# Designing a nanobody against ClpS

How does a protein grip a surface where greasy side chains sit among acids and histidines? It has to cover the hydrophobic parts while giving buried polar groups a replacement for the water they lose. That is the problem at this site on ClpS, the Clp protease adaptor, from the Bacteroidota/Chlorobiota group. Every structure and outcome here comes from computation rather than measurement.

The target sequence: MTQANKPASTEETLELEDVETSASEPWRVILYNDEDHTFEEVIAQLIKAIQCTREKASQLTFEVHHHGSAVVYEGEFDKALRVKAILEEIDLITEIKG

The starting nanobody (VHH): EVQLVESGGGLVQPGGSLRLSCAASGRVKFDHYAAWYRQAPGKGRELVAGIDSGGGTFYADSVKGRFTISRDNAKNTLYLQMNSLRPEDTAVYYCVAIQPPDSSGYVYFGTVIDYWGQGTLVTVSS

Modelled complex:
């Protein structure tokens, strides 16, 4: 009588302690359209806030104008707070969503 | 009455080129911000290329290096040179002239007047 038993080793084989892949969504800074700023003012402040090229800032500015809002930063909360604060230095309307 | 008229669209093979033109008439000018947008079937309208009042240009990442926006203020005409065309460039292309609401010349974020063309179809297909 031959019998091969696999005790609870299946649990042991499948239990790996590792770094879980995060499913958390990044924090987003949303810039809203307004009537108080010129395109050039918005472009300059975006460059300051997110340290992007002028071309990217211009693209985002057109998207906010055309669509009413745009996500201008996506990433860590600490950076999202700094981006929001810099944009609001000139009273731009922003929101952070997670 | 239409104040912006696009032309130059058509059917072209992948790898080909087209030059779009947008002629403005009446009081509409391309001397401030202007842009080309496109709308593919089943998608929203997206920015393709823009030009500011100082002549600085910017492009969507998907067209950078292949498309060139330009304008001729004497002819009151905006252009889009499209090279190395791909099937994903298939869309209706719209020009837009963005004008200040008054004589100040400032282009304000939420109070400008956008004048849109009626669109020209570009089809890139074998």
């Amino acid at each position: 009588m031959t019998q091969a038993n696999k005790p609870a080793s299946t649990e042991e084989t499948l239990e790996l302690e590792d770094v879980e892949t995060s499913a958390s969504e990044p924090w987003r800074v949303i810039l809203y359209n307004d009537e108080d700023h010129t395109f050039e003012e918005v472009i300059a402040q975006l460059i300051k806030a997110i340290q992007c090229t002028r071309e990217k800032a211009s693209q985002l500015t057109f998207e906010v104008h055309h669509h009413g809002s745009a996500v201008v930063y996506e990433g860590e909360f600490d950076k999202a707070l700094r981006v929001k604060a810099i944009l609001e230095e000139i009273d731009l309307i922003t929101e952070i969503k997670g | 009455e239409v104040q912006l008229v696009e032309s130059g669209g058509g059917l072209v093979q992948p790898g080909g080129s087209l030059r779009l033109s947008c002629a403005a008439s009446g009081r509409v000018k391309f001397d401030h911000y202007a842009a080309w947008y496109r709308q593919a079937p089943g998608k929203g309208r997206e920015l393709v290329a823009g030009i500011d009042s100082g002549g600085g240009t910017f492009y969507a990442d998907s067209v950078k290096g292949r498309f060139t926006i330009s304008r001729d203020n004497a002819k009151n005409t905006l252009y889009l040179q499209m090279n190395s065309l791909r099937p994903e460039d298939t869309a209706v292309y719209y020009c837009v002239a963005i004008q200040p609401p008054d004589s100040s010349g400032y282009v304000y974020f939420g109070t400008v007047i956008d004048y849109w063309g009626q669109g020209t179809l570009v089809t890139v297909s074998s």

Residues are numbered sequentially along each chain, without an antibody numbering scheme. The target site combines an acidic loop, Asn33 to Thr38, with helices bearing Phe39, Phe62, His65 and His66. Each candidate alters the nanobody's binding loops (CDR1, CDR2 or CDR3) and is compared with the parent sequence, the best design so far.

1. What comes of changing tyrosine 108 to histidine in CDR3, where it rests against target Thr38? The candidate scores level with the parent sequence, which stays. Histidine only grazes target His37, Thr38 and Phe39, suggesting that the larger ring adds little.

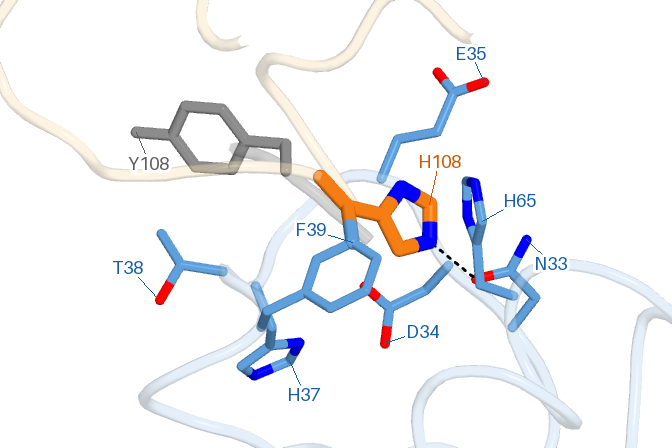
Tyrosine 108 to histidine near target His37, Thr38 and Phe39, with the old side chain gray, the new one orange and target residues blue. The close-ups each come from a single predicted structure, whose polar contacts are dashed; the description keeps to bonds found in a majority of the models.

2. What about changing phenylalanine 58 to valine and valine 107 to phenylalanine together? In CDR2, Phe58 lies against target Ser58, Gln59 and Phe62, while CDR3's Val107 touches target Phe39 and shares a backbone hydrogen bond with it. The pair underperforms in silico and is dropped. No reliable bound structure emerges, so lost aromatic contact and crowding are only possible explanations.

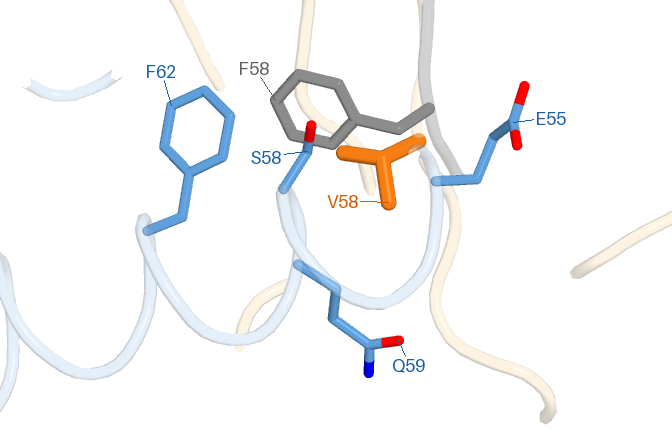
Phenylalanine 58 to valine, beside target Glu55, Ser58, Gln59 and Phe62.

3. Does changing glycine 110 to alanine matter, given this CDR3 residue's backbone hydrogen bond to target Asp34? Predicted binding holds steady, and glycine stays. Alanine keeps the bond and leans against target Asp34 and Glu35, so there seems to be room for a methyl group.

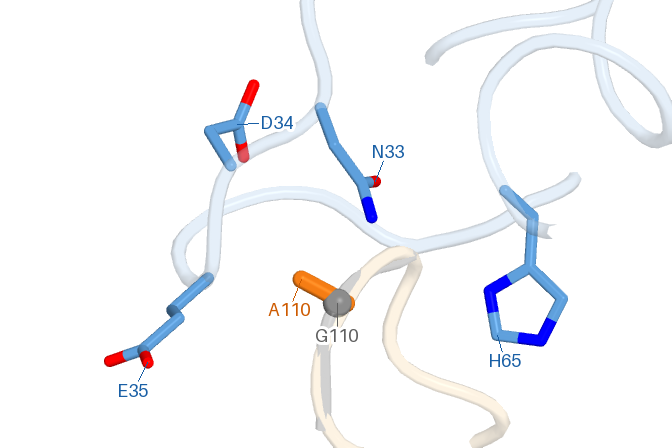
Glycine 110 to alanine, with target Asn33, Asp34, Glu35 and His65.

4. CDR3's Asp114 hydrogen-bonds to target His65, so what follows from changing aspartate 114 to histidine? The two versions score about equally, and aspartate remains. Histidine preserves the bond and also presses against His65, which suggests that a polar partner can serve without a negative charge.

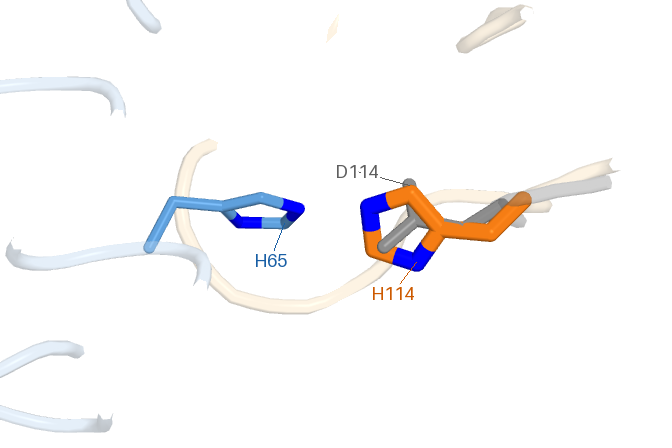
Aspartate 114 to histidine, next to target His65.

5. How does changing phenylalanine 58 to threonine along with phenylalanine 109 to aspartate fare? Phe58 covers the target helix around Phe62, while CDR3's Phe109 sits among target Asn33, His37, Val42, Thr61, Val64 and His65. The combination is predicted to impair binding and is set aside. Its placement on ClpS is uncertain. Burying a charge in a partly greasy pocket could be costly, but neither change is isolated.

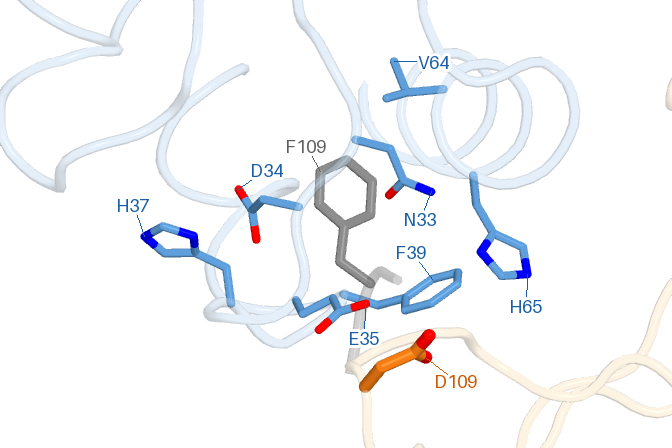
Phenylalanine 109 to aspartate, overlaid on the parent's pose near target Asn33, His37, Val64 and His65.

6. What if the only change is phenylalanine 109 to isoleucine? Besides occupying that pocket, Phe109 hydrogen-bonds through its backbone to target His37 and His65. This candidate outperforms in silico and becomes the parent sequence. Ile109 retains both bonds, adds one to target Asn33, and nestles against Asn33, Asp34, Phe39 and Val42. Its compact, branched shape may seat the backbone better along the target loop.

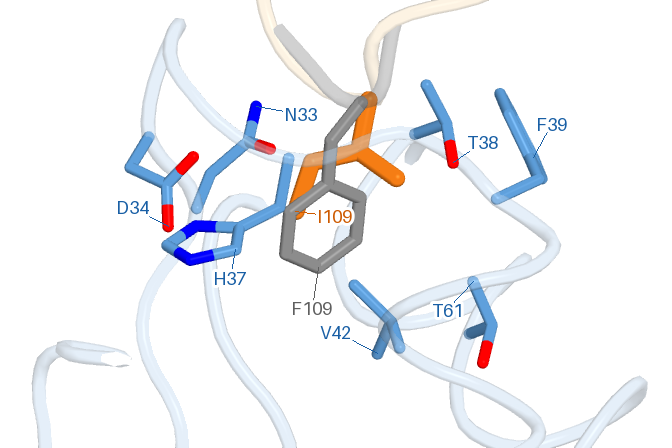
Phenylalanine 109 to isoleucine, among target Asn33, Asp34, His37, Phe39 and Val42.

7. What does changing aspartate 114 to valine do, now that Asp114 rests on target His65 and hydrogen-bonds to both His65 and His66? It is predicted to diminish binding sharply, so aspartate stays. There is no dependable structure to inspect, but valine's side chain cannot hydrogen-bond, which plausibly separates it from aspartate and histidine.

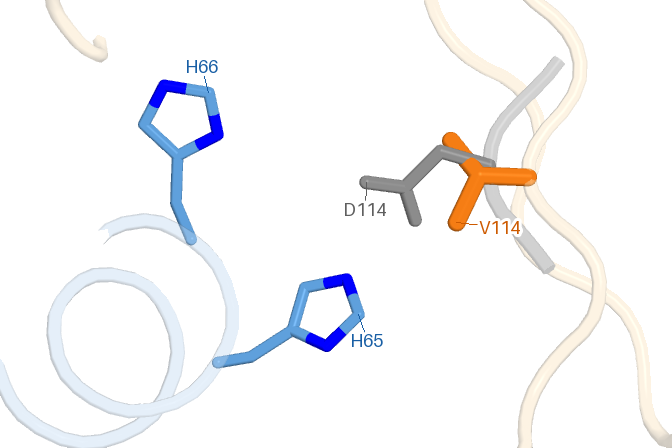
Aspartate 114 to valine, beside target His65 and His66.

8. How does ClpS respond to changing glycine 110 to aspartate, at the backbone link to target Asp34? The candidate scores below the parent sequence and is discarded. Asp110 keeps the link and contacts target Asn33, Asp34 and Glu35, but brings its negative charge close to Glu35. Since alanine is tolerated, repulsion is a likely cause.

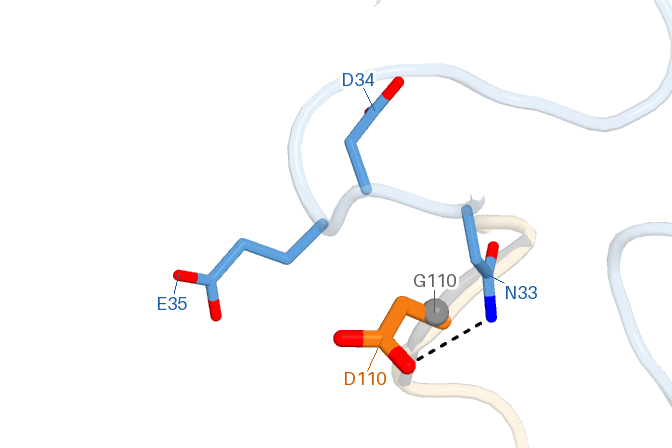
Glycine 110 to aspartate, with target Asn33, Asp34 and Glu35.

9. CDR3's Val112 sits against target Phe39 and His65, so what happens on changing valine 112 to alanine? The change is predicted to boost binding greatly and is carried forward. Alanine only brushes those residues, but nanobody Ile98 now reaches target His65 and His66, and nanobody Gly110 gains a backbone hydrogen bond to target Asn33. Although nanobody Tyr33 loses contact with target Ile43, the smaller side chain may let CDR3 settle more snugly.

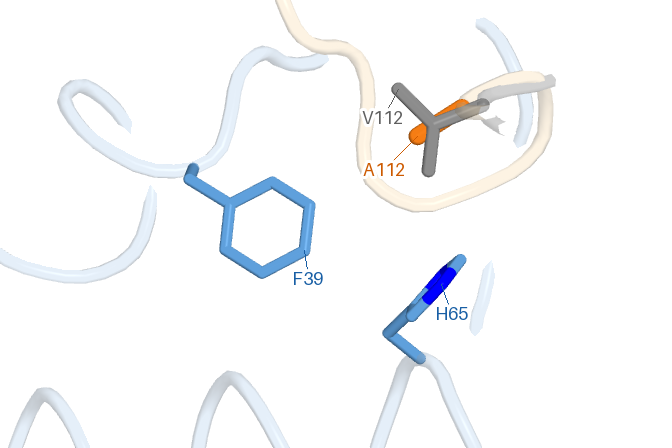
Valine 112 to alanine, near target Phe39 and His65.

10. Does changing threonine 57 to lysine make a difference, where CDR2 just skims target Glu55? The prediction hardly moves, and threonine stays. Nanobody Ser53 gains a hydrogen bond to target Glu40, but lysine still only skims Glu55, apparently too peripheral to form a salt bridge.

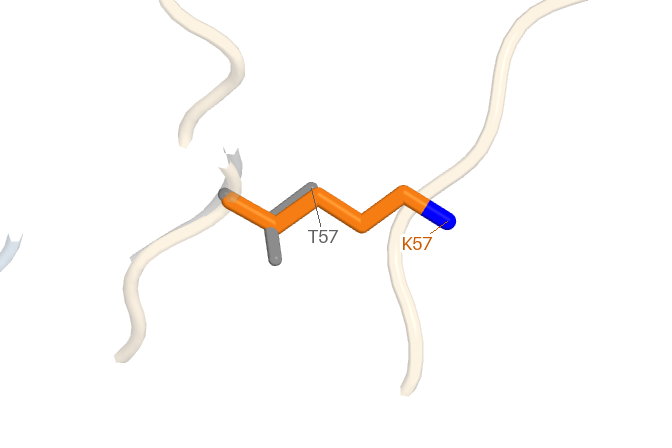
Threonine 57 to lysine, with no target residue close enough to draw.

11. And changing glycine 54 to alanine together with threonine 57 to lysine? In CDR2, Gly54 has no lasting target contact, and Thr57 has only its glancing one with Glu55. The pair scores on a par with the parent sequence and is not kept. Ala54 grazes target Arg54, and Lys57 grazes Glu55. New hydrogen bonds join nanobody Asp52 and Ser53 to target Ser58 and Glu40, respectively, perhaps merely replacing bonds to water.

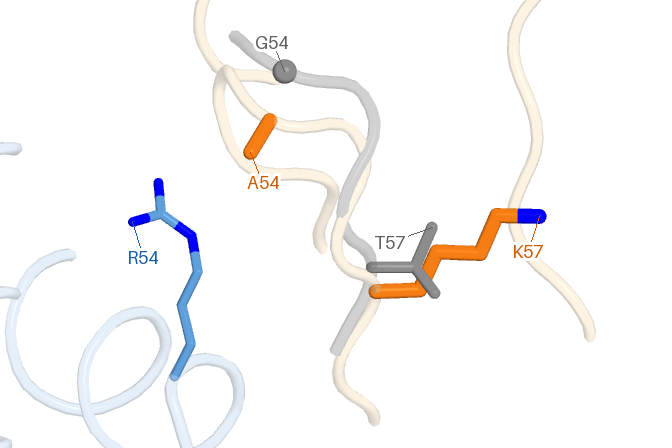
Glycine 54 to alanine and threonine 57 to lysine, with target Arg54.

12. What is the effect of changing glycine 56 to serine, at a CDR2 position with no regular target partner? Predicted binding is essentially unchanged, so the parent sequence stands. Serine finds no partner either, probably leaving its hydroxyl in water.

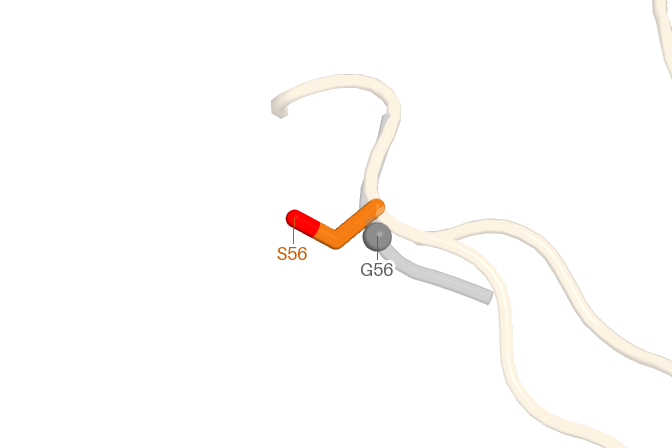
Glycine 56 to serine, with no target residue within drawing range.

13. What of changing phenylalanine 58 to arginine, where the ring spans target Glu55, Ser58, Gln59 and Phe62? This candidate scores far below the parent sequence and is dropped. Arginine touches Glu55 and hydrogen-bonds to Ser58, but leaves Gln59 and Phe62 and approaches the target's positive Arg54. Nanobody Ala35 also loses target Phe62, and nanobody Ile98 loses His65 and His66. Repulsion and lost packing probably outweigh a new salt bridge between nanobody Lys64 and target Glu55.

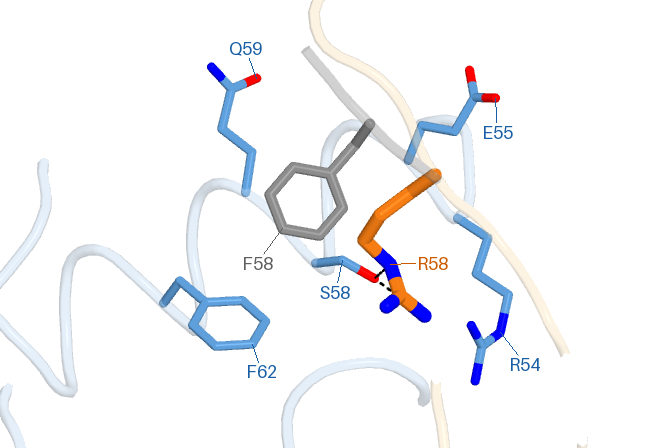
Phenylalanine 58 to arginine, beside target Arg54, Glu55, Ser58, Gln59 and Phe62.

14. Does changing glycine 54 to alanine register on its own, given that the glycine has no steady hold on ClpS? The computed result is about the same, and glycine remains. Alanine makes no consistent contact either, so its methyl group seems to have little to engage.

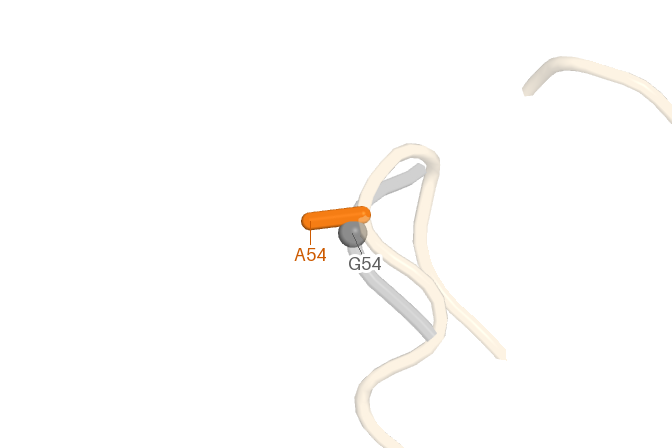
Glycine 54 to alanine, with no target residue near enough to show.

15. How do isoleucine 109 to proline and glycine 110 to lysine work together? Ile109 occupies the pocket and bonds through its backbone to target Asn33, His37 and His65, while Gly110 bonds to Asn33 and Asp34. The pair underperforms badly in silico and is rejected. Proline contacts target Thr38 and Phe39, and lysine lies along Asn33 to Glu35, but of those bonds only the one to His65 survives. Proline's missing amide hydrogen could contribute, though lysine's share is unknown.

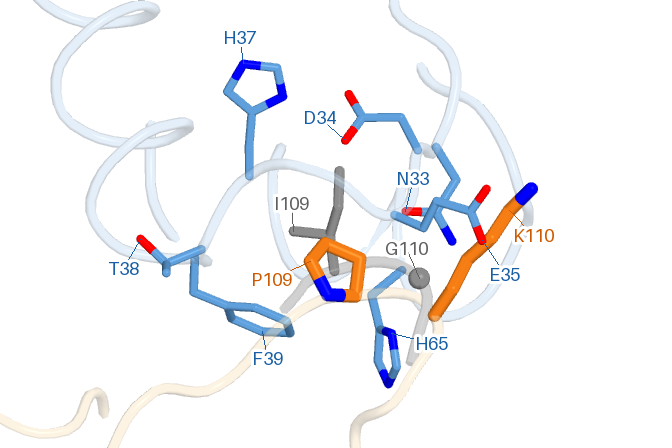
Isoleucine 109 to proline and glycine 110 to lysine, near target Asn33, Asp34, Glu35, His37 and Phe39.

16. What results from changing histidine 32 to arginine in CDR1 alongside glycine 56 to serine, when neither old residue consistently touches ClpS? The combination is predicted to improve binding and becomes the parent sequence. Arg32 has no stable target contact, Ser56 just brushes target Arg54, and nanobody Trp116 loses contact with target His66. Serine alone makes little difference, pointing to arginine or the pairing, but the contacts do not explain the gain.

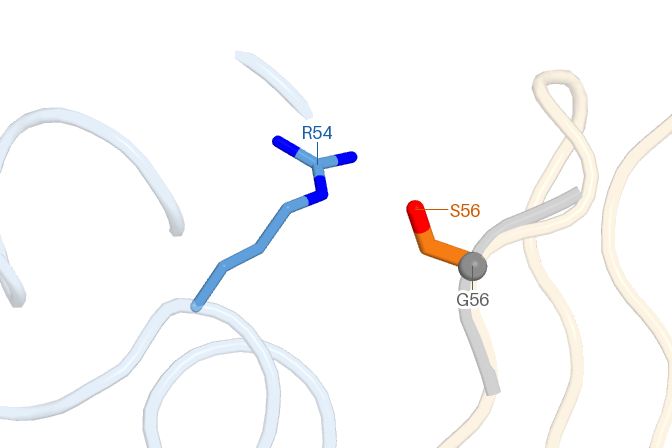
Glycine 56 to serine, near target Arg54.

17. Where does changing isoleucine 109 to leucine with threonine 111 to asparagine lead? Ile109 touches target Asn33, Asp34, Phe39 and Val42, and nearby Thr111 rests on target Glu35. The candidate scores below the parent sequence, which is retained. Leucine trades Asp34 and Phe39 for target Val64 and His65 and loses the backbone bond to Asn33, while asparagine scarcely reaches Glu35. Either change could loosen the hold on the target loop.

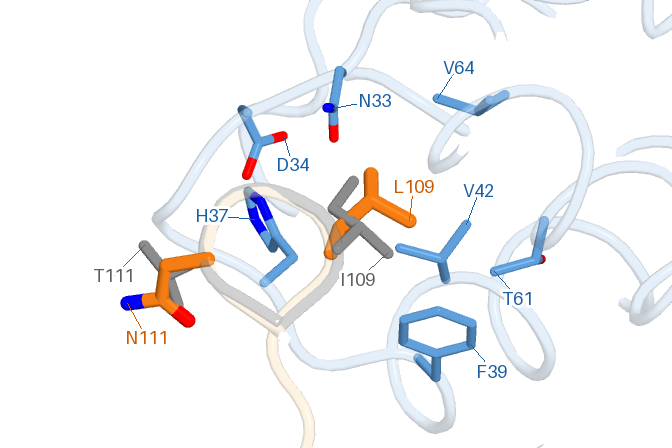
Isoleucine 109 to leucine and threonine 111 to asparagine, with target Asn33, Asp34, Phe39, Val42 and Val64.

18. What happens on changing phenylalanine 58 to aspartate and isoleucine 109 to threonine? The first lies along the target helix from Glu55 to Phe62, and the second sits beside target Phe39 and Val42. Together the changes are predicted to impair binding severely, and neither is kept. Modelling yields no trustworthy arrangement. Making both hydrophobic contacts polar is a plausible cause, though their effects cannot be separated.

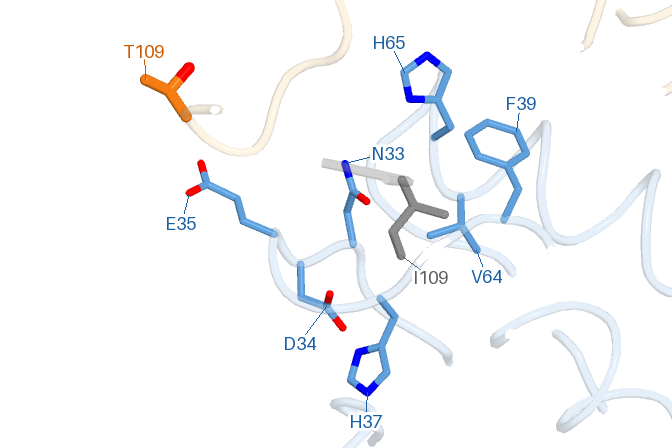
Isoleucine 109 to threonine, overlaid on the parent's pose near target Asn33, His37, Phe39 and His65.

19. Does changing threonine 57 to isoleucine alter anything at its light contact with target Glu55? The candidate roughly ties in silico, and threonine stays. Isoleucine touches Glu55 just as lightly. Nanobody Asp52 bonds to target Ser58 and moves clear of target Glu40, which gains a bond from nanobody Ser53. As with lysine, the position seems too peripheral to matter much.

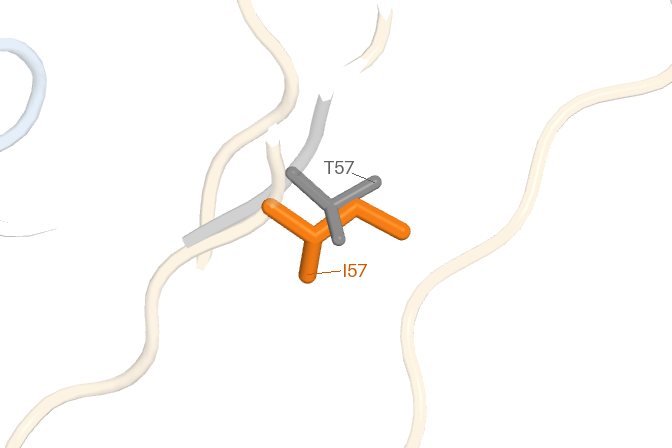
Threonine 57 to isoleucine, with no target residue close enough to appear.

The best design overall is candidate 16, which scores far above the start and has a confidently predicted interface. It carries histidine 32 to arginine, glycine 56 to serine, phenylalanine 109 to isoleucine and valine 112 to alanine.

Its sequence: EVQLVESGGGLVQPGGSLRLSCAASGRVKFDRYAAWYRQAPGKGRELVAGIDSGGSTFYADSVKGRFTISRDNAKNTLYLQMNSLRPEDTAVYYCVAIQPPDSSGYVYIGTAIDYWGQGTLVTVSS

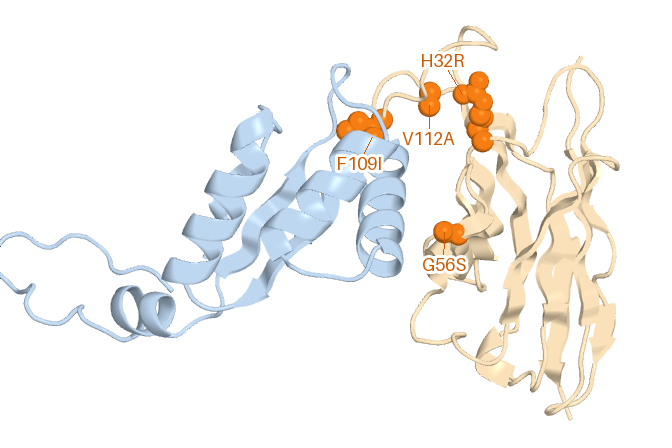
The whole final complex, with ClpS pale blue, the nanobody pale orange and side chains that differ from the start as orange spheres.

Against ClpS, the predictions favor a CDR3 whose backbone at positions 107, 109 and 110 hydrogen-bonds along the target from Asn33 to Phe39. They favor isoleucine at 109 for the pocket, glycine or alanine at 110, and a small alanine at 112, which appears to let nanobody Ile98 reach target His65 and His66. Facing those histidines, position 114 does best with a side chain that can hydrogen-bond. The nanobody's aromatic Phe58 is preferred against target Phe62, a residue also covered by nanobody Tyr33 and Ala35. Nanobody Arg32 with Ser56 is favored for unclear reasons, while positions 54 and 57 tolerate the changes tried.

The predictions argue against arginine at nanobody position 58, an acid at 110 and valine at 114. More tentatively, since the evidence comes from paired changes, they also disfavor polar residues, proline or leucine at 109.